The target was dihydroneopterin triphosphate diphosphatase from Gammaproteobacteria.

Target sequence: MSYKHPESVLILIHTHDQVLLLQRQDNTDFWQSVTGSLEVGETRMQAAERELAEETGIVLGEGVQLIETGRRVRFEIYPRWRHRYRPGVTHNWEYEFYLSLPTPQTVVLTEHIAQRWLPFAEAKEQASSWTNKLAIERLIAAQDTLGDSTDGRS

Starting minibinder sequence: MSELLIELAFVVIKEAKRLVKGNKNVDWSVAIKDGKLILYMANSKTRIVSLRVWKEKKLKKEKDPEEFVKEIVKKLAKSVN

Backbone model:
């Protein structure tokens, strides 16, 4: 009914060595992390929590927390989708989050048809969008910079 | 008790059984719990997993719930085969 907000979240769901990718129902060649647009009146954290629950069924709690990394990317909205946004809107800001899990787990799907846990490098290769690939690349770099002393998610 | 969920569970079982017949790498199950129809399918070789949950409330809103679930099962089976 209303226009989409040109801000979205991307949530890397990962363990110490694997990333979860989800297969889109409407394009079965497309594998991705959890993403979604902010709704009117939502903070970025609220949108991330809502999208996580909607797309995977994961409920935050003891030892399972979303971390907003502070990173964002801007991308051009494809012309065929611009009618969903207010006139004059051509770009979207995507805000990066991490969800660190101790072990791989099977999530509940509603919008996607399948899921796969992949090693970081393979996940980067298999993720379809460039922003998703960049986010995984940054996760890999963050793990290398920190070494073994700060991966308390496992 | 939900007669709709029971009827749809049989539809899903029939479709899953037909679509993944002969693929020894695929394991699947169907359950009804707490007003939900649940389909699990997994390929142990490819590590592709589908865990689909349908809420009865949403299924009641569908124009043709049997065809709705059949189409989803076809997509899931294609992914895991």

All structures were predicted, and every verdict on binding was computed from them rather than measured.

Round 1 introduced p.Lys75Gln + p.Ser79Asp into the binder's third helix, where Lys75 lay against target Gln25 and Ser79 hydrogen-bonded to target Gln23. Predicted binding worsened sharply relative to the starting design. No reliable complex emerged, and neither mutation could be blamed individually.

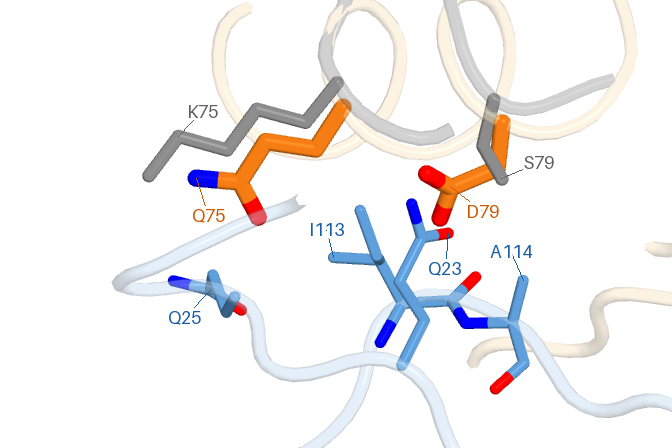
Mutations p.Lys75Gln + p.Ser79Asp are overlaid on the earlier pose near target Gln23 and Gln25, with old side chains gray, new ones orange and target residues blue. Throughout, dashed lines are the polar contacts of just the one model drawn; the text goes by what most predictions agree on, which may be fewer bonds.

Round 2 made p.Val53Met in the binder's third strand, where valine touched target Val108. The computed verdict was favorable, and this became the best design so far. Methionine kept that contact, while binder Arg52 gained one with target Leu109. The longer, flexible side chain may have helped the strand settle.

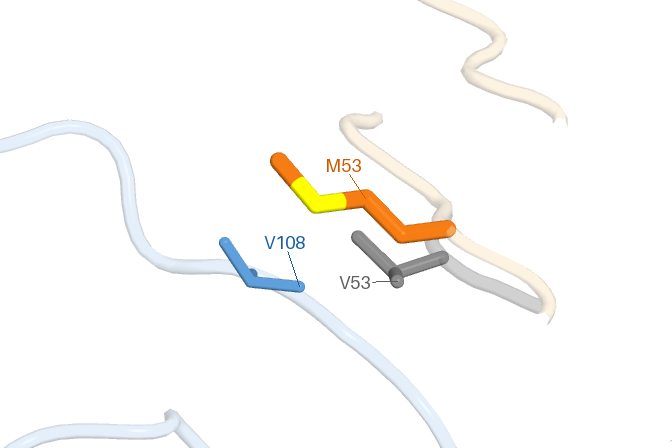
Mutation p.Val53Met is shown beside target Val108.

Round 3 tried p.Ile48Leu + p.Leu51Lys in the same strand. Ile48 touched target Trp31, while Leu51 lay across target Thr106, Val107 and Val108 and shared a backbone hydrogen bond with target Leu109. The variant was expected to bind less avidly than the best design so far. Leu48 added target Arg116, Lys51 lost target Val107, and neighboring contacts shifted. A charge may have suited this partly nonpolar patch poorly, although neither mutation was tested alone.

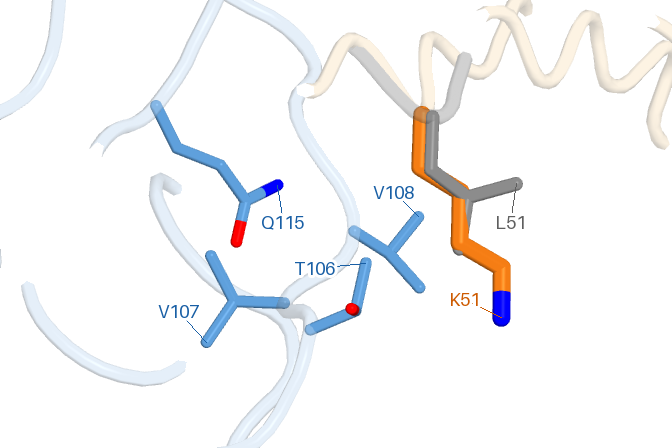
Mutation p.Leu51Lys faces target Thr106, Val107 and Val108.

Round 4 combined p.Ile48Gln + p.Ser50Trp, replacing the isoleucine against target Trp31 and a serine hydrogen-bonded to the backbone of target Ile113. Against the best design so far, the variant ranked far lower for predicted binding. It could not be placed with confidence, perhaps because tryptophan was too bulky for the serine's space or glutamine too polar to replace isoleucine.

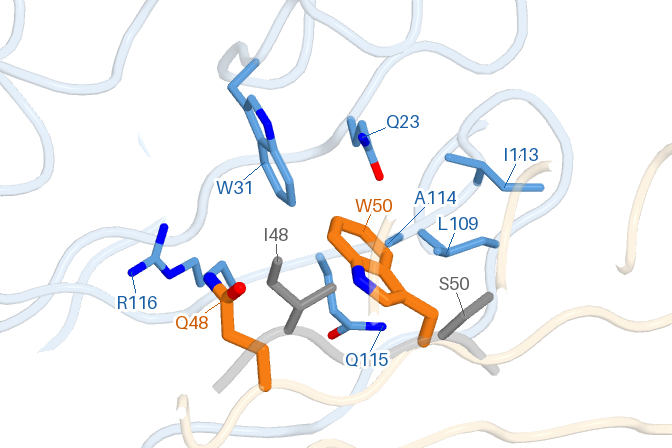
Mutations p.Ile48Gln + p.Ser50Trp are overlaid on the earlier pose near target Trp31 and Ile113.

Round 5 tested p.Thr46Glu + p.Leu51Trp. Thr46, in a binder loop, hydrogen-bonded through its backbone to target Arg116, and Leu51 covered target Thr106 to Val108. The complex was predicted to be much less tight than that of the best design so far. Its geometry was uncertain, so crowding by the large indole ring was only one possible cause.

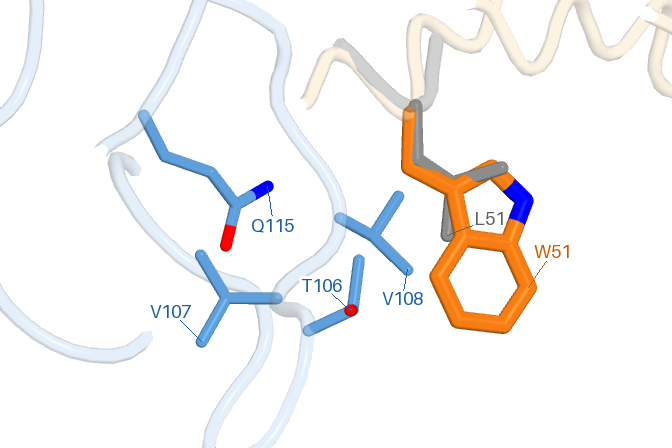
Mutation p.Leu51Trp appears with target Thr106, Val107 and Val108.

Round 6 introduced p.Arg52Ser + p.Met53Phe. Arg52 hydrogen-bonded to target Gln25 and to the target backbone at Leu109, Thr110 and His112, while Met53 touched target Val108. With both mutations in place, predicted binding was far weaker, and no dependable arrangement remained. Serine was probably too short to reproduce arginine's network, though the rigid phenylalanine may also have contributed.

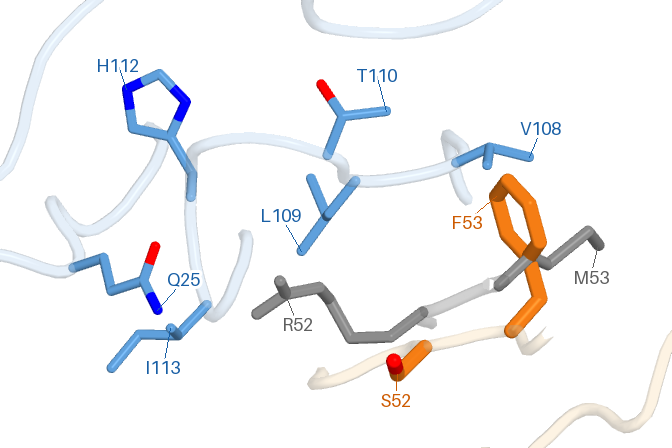
Mutations p.Arg52Ser + p.Met53Phe are shown with target Gln25, Val108, Thr110 and His112.

Round 7 made p.Ile72Val at a binder helix position that only grazed target Gln25. Predicted binding held about level, and the mutation was not retained. Valine made no consistent target contact, and binder Arg52 lost its bond to target His112. The deleted methyl group apparently mattered little.

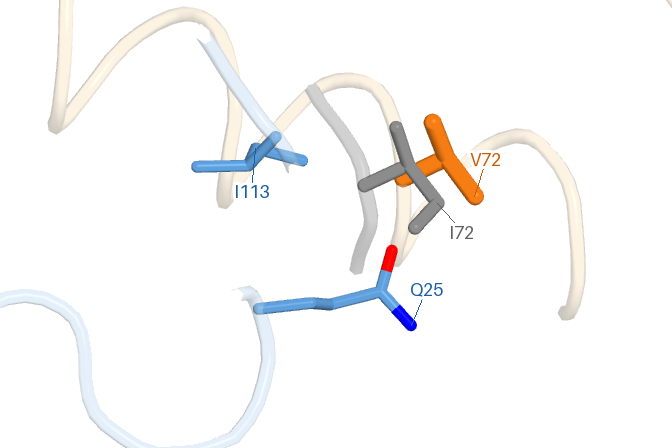
Mutation p.Ile72Val appears with target Gln25 and Ile113.

Round 8 evaluated p.Leu76Asn, where the binder's leucine rested on target Ile113. The computed call was unfavorable. Asparagine scarcely reached that residue, and binder Arg52 lost its bond to the backbone of target Leu109. A smaller, polar side chain probably covered the hydrophobic isoleucine less well.

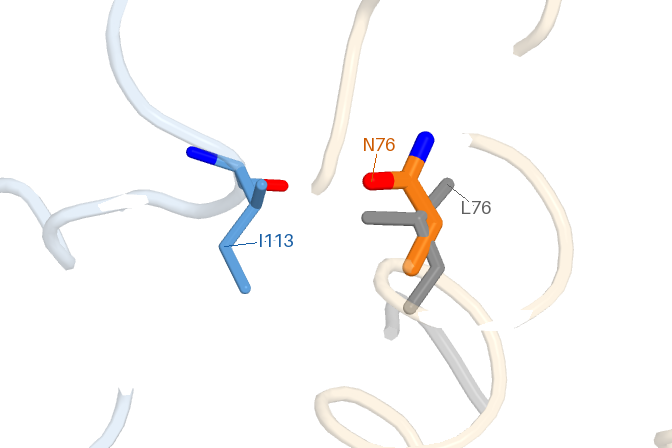
Mutation p.Leu76Asn is shown beside target Ile113.

Round 9 applied p.Leu51Tyr to the leucine spanning target Thr106 to Val108. This binder was expected to bind less avidly than the best design so far. Tyrosine preserved the backbone bond to target Leu109 but, like lysine, missed target Val107. Together with the lysine and tryptophan variants, this suggested a surface best fitted by a compact aliphatic side chain.

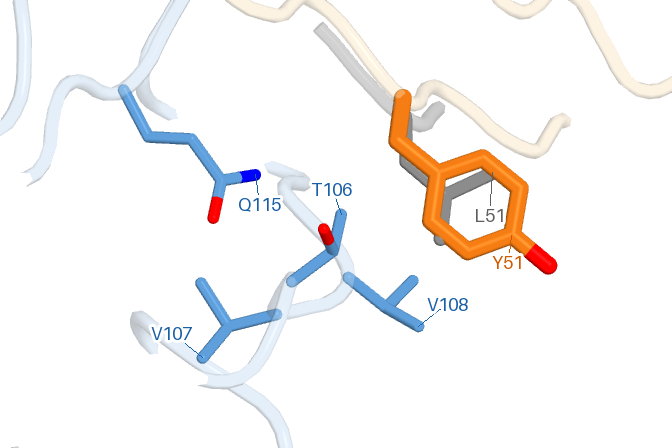
Mutation p.Leu51Tyr faces target Thr106, Val107 and Val108.

Round 10 made p.Arg47Gly in the binder's third strand. Arg47 formed a salt bridge with target Glu122 but also sat near the positive charge of target Arg116. The variant ranked far higher for predicted binding and became the best design so far, with Met53 carried along. Glycine only brushed target Gln115 and Arg116. Binder Met53 gained a contact with target Thr110 and a backbone bond to target Leu109, to which binder Arg52 lost its own bond. Those same shifts had accompanied the decline in round 3, so relief of charge repulsion, or added backbone freedom, seemed a likelier explanation.

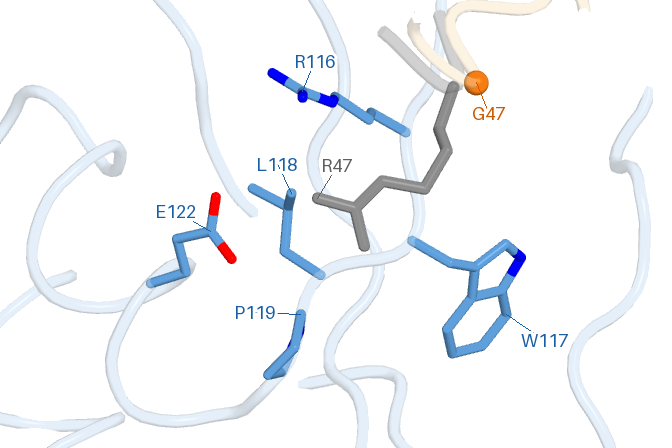
Mutation p.Arg47Gly appears with target Arg116 and Glu122.

Round 11 paired p.Val49Ala + p.Lys75Leu. Val49 touched target Gln115 and shared a backbone bond with it, while Lys75 now bonded to the backbone of target Gln25 and touched target Ile113. The modelled complex was about as tight as that of the best design so far, and the pair was set aside. Ala49 kept only the backbone bond, Leu75 kept only the Ile113 contact, and binder Leu51 picked up target Val107. The mutations were either both mild or mutually offsetting.

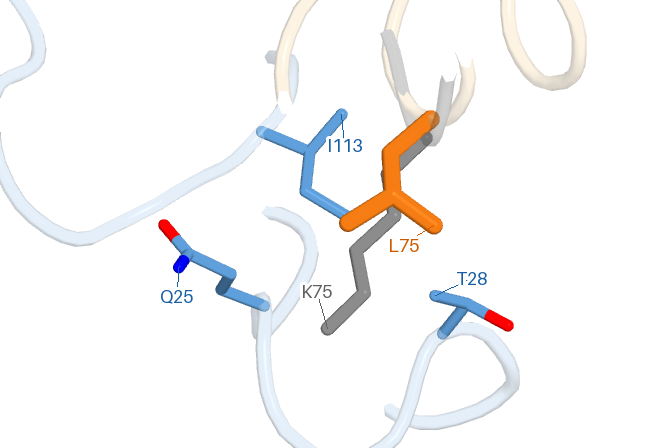
Mutation p.Lys75Leu is shown with target Gln25, Thr28 and Ile113.

Round 12 paired p.Lys75Leu + p.Leu76Ile. Both original residues touched target Ile113, and the lysine also bonded to target Gln25. With these in place, predicted binding was far stronger, and both were carried forward. Both new side chains met target Ile113, plausibly giving it a better-fitting hydrophobic cover, although no new contact explained the gain. Comparison with round 11 pointed toward Ile76, but Ala49 could have masked a benefit of Leu75 there.

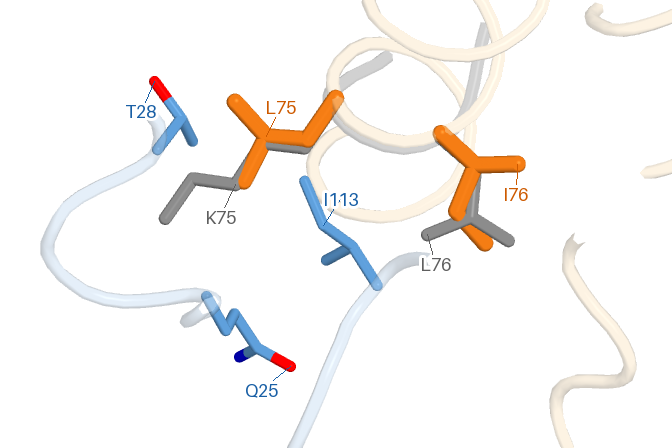
Mutations p.Lys75Leu + p.Leu76Ile appear with target Gln25, Thr28 and Ile113.

Round 13 applied p.Ser50Asn to the serine bonded to the backbone of target Ile113. Predicted binding worsened greatly, leaving no trustworthy model of the complex. Asparagine can also form hydrogen bonds, so the position seemed to need serine's small size or exact geometry.

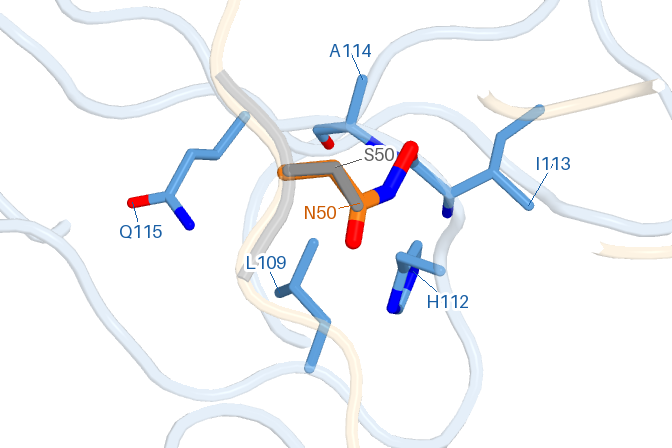
Mutation p.Ser50Asn is shown near target Leu109, Ile113 and Ala114.

Round 14 evaluated p.Thr46Gln + p.Ser50Trp, at residues hydrogen-bonded to target Arg116 and Ile113, respectively. The computed call was strongly unfavorable, and the binder's placement was again uncertain. Every replacement of Ser50 had been larger and had fared badly, consistent with crowding, but the effect of changing Thr46 was never isolated.

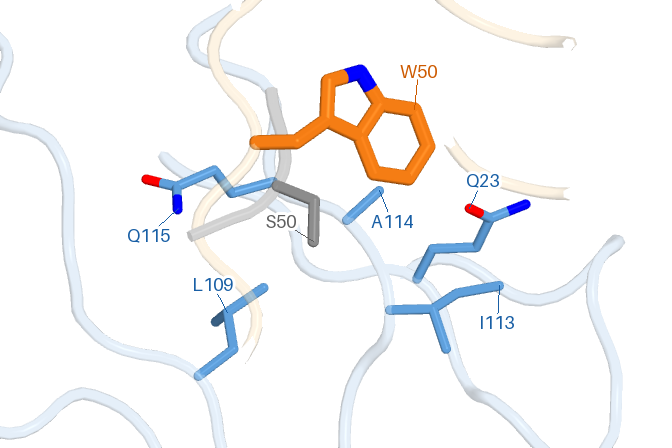
Mutation p.Ser50Trp appears with target Gln23, Leu109 and Ile113.

Round 15 introduced p.Leu75Pro + p.Ile76Lys at the two helix residues covering target Ile113. The variant was expected to bind far less avidly than the best design so far, and it had no convincing bound position. Proline may have disrupted the helix, and lysine may have put a charge against a nonpolar surface.

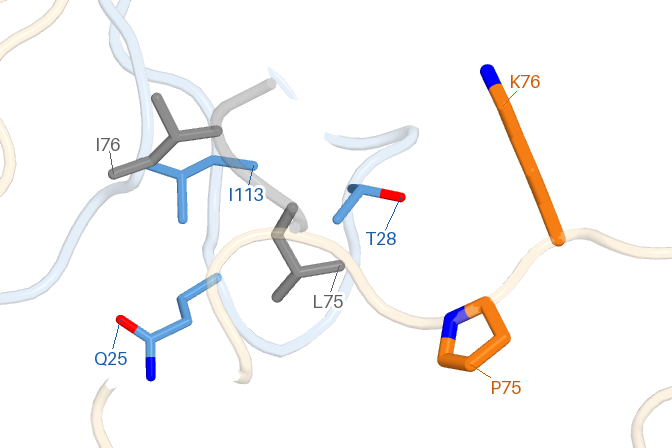
Mutations p.Leu75Pro + p.Ile76Lys are overlaid on the earlier pose near target Gln25 and Ile113.

Round 16 revisited p.Ile72Val, with the binder's isoleucine now resting against target Gln25. The complex was predicted to be about as tight as that of the best design so far, and Ile72 stayed. Valine made only a glancing contact with the glutamine, again suggesting a peripheral position.

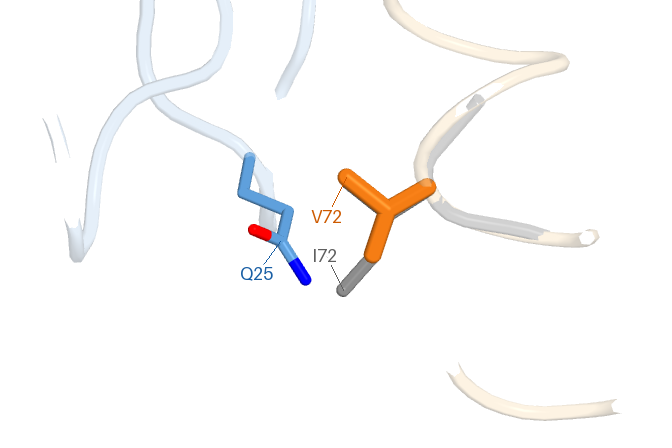
Mutation p.Ile72Val is shown beside target Gln25.

The best design overall came from round 12 and carried p.Arg47Gly + p.Val53Met + p.Lys75Leu + p.Leu76Ile. It ranked far above the start for predicted binding, with a confidently modelled interface.

Final sequence: MSELLIELAFVVIKEAKRLVKGNKNVDWSVAIKDGKLILYMANSKTGIVSLRMWKEKKLKKEKDPEEFVKEIVKLIAKSVN

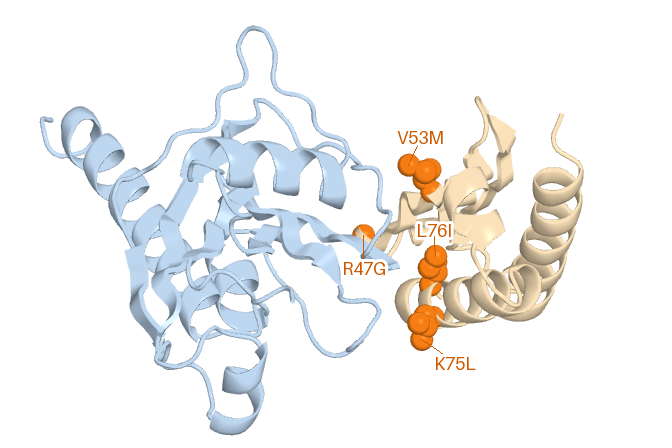
The whole final complex shows the target in pale blue and the binder in pale orange, with side chains that differ from the start as orange spheres.

Against this target, the predictions favored a binder strand whose backbone paired with target Leu109 and Gln115. Along it, they preferred small, hydrogen-bonding Ser50, aliphatic Leu51 over target Thr106 to Val108, long Arg52 donating several hydrogen bonds, and flexible, nonpolar Met53 against target Val108. Near target Arg116, they favored glycine over arginine at binder position 47, even at the cost of a salt bridge.

On the binder helix, the predictions favored hydrophobic Leu75 and Ile76 together over target Ile113, with Ser79 retained beside target Gln23, while position 72 accepted isoleucine or valine. They argued against larger residues at binder position 50, aromatic or charged ones at 51 and polar ones at 76. On the evidence of paired mutations only, they also discouraged shortening Arg52 or placing proline in the helix.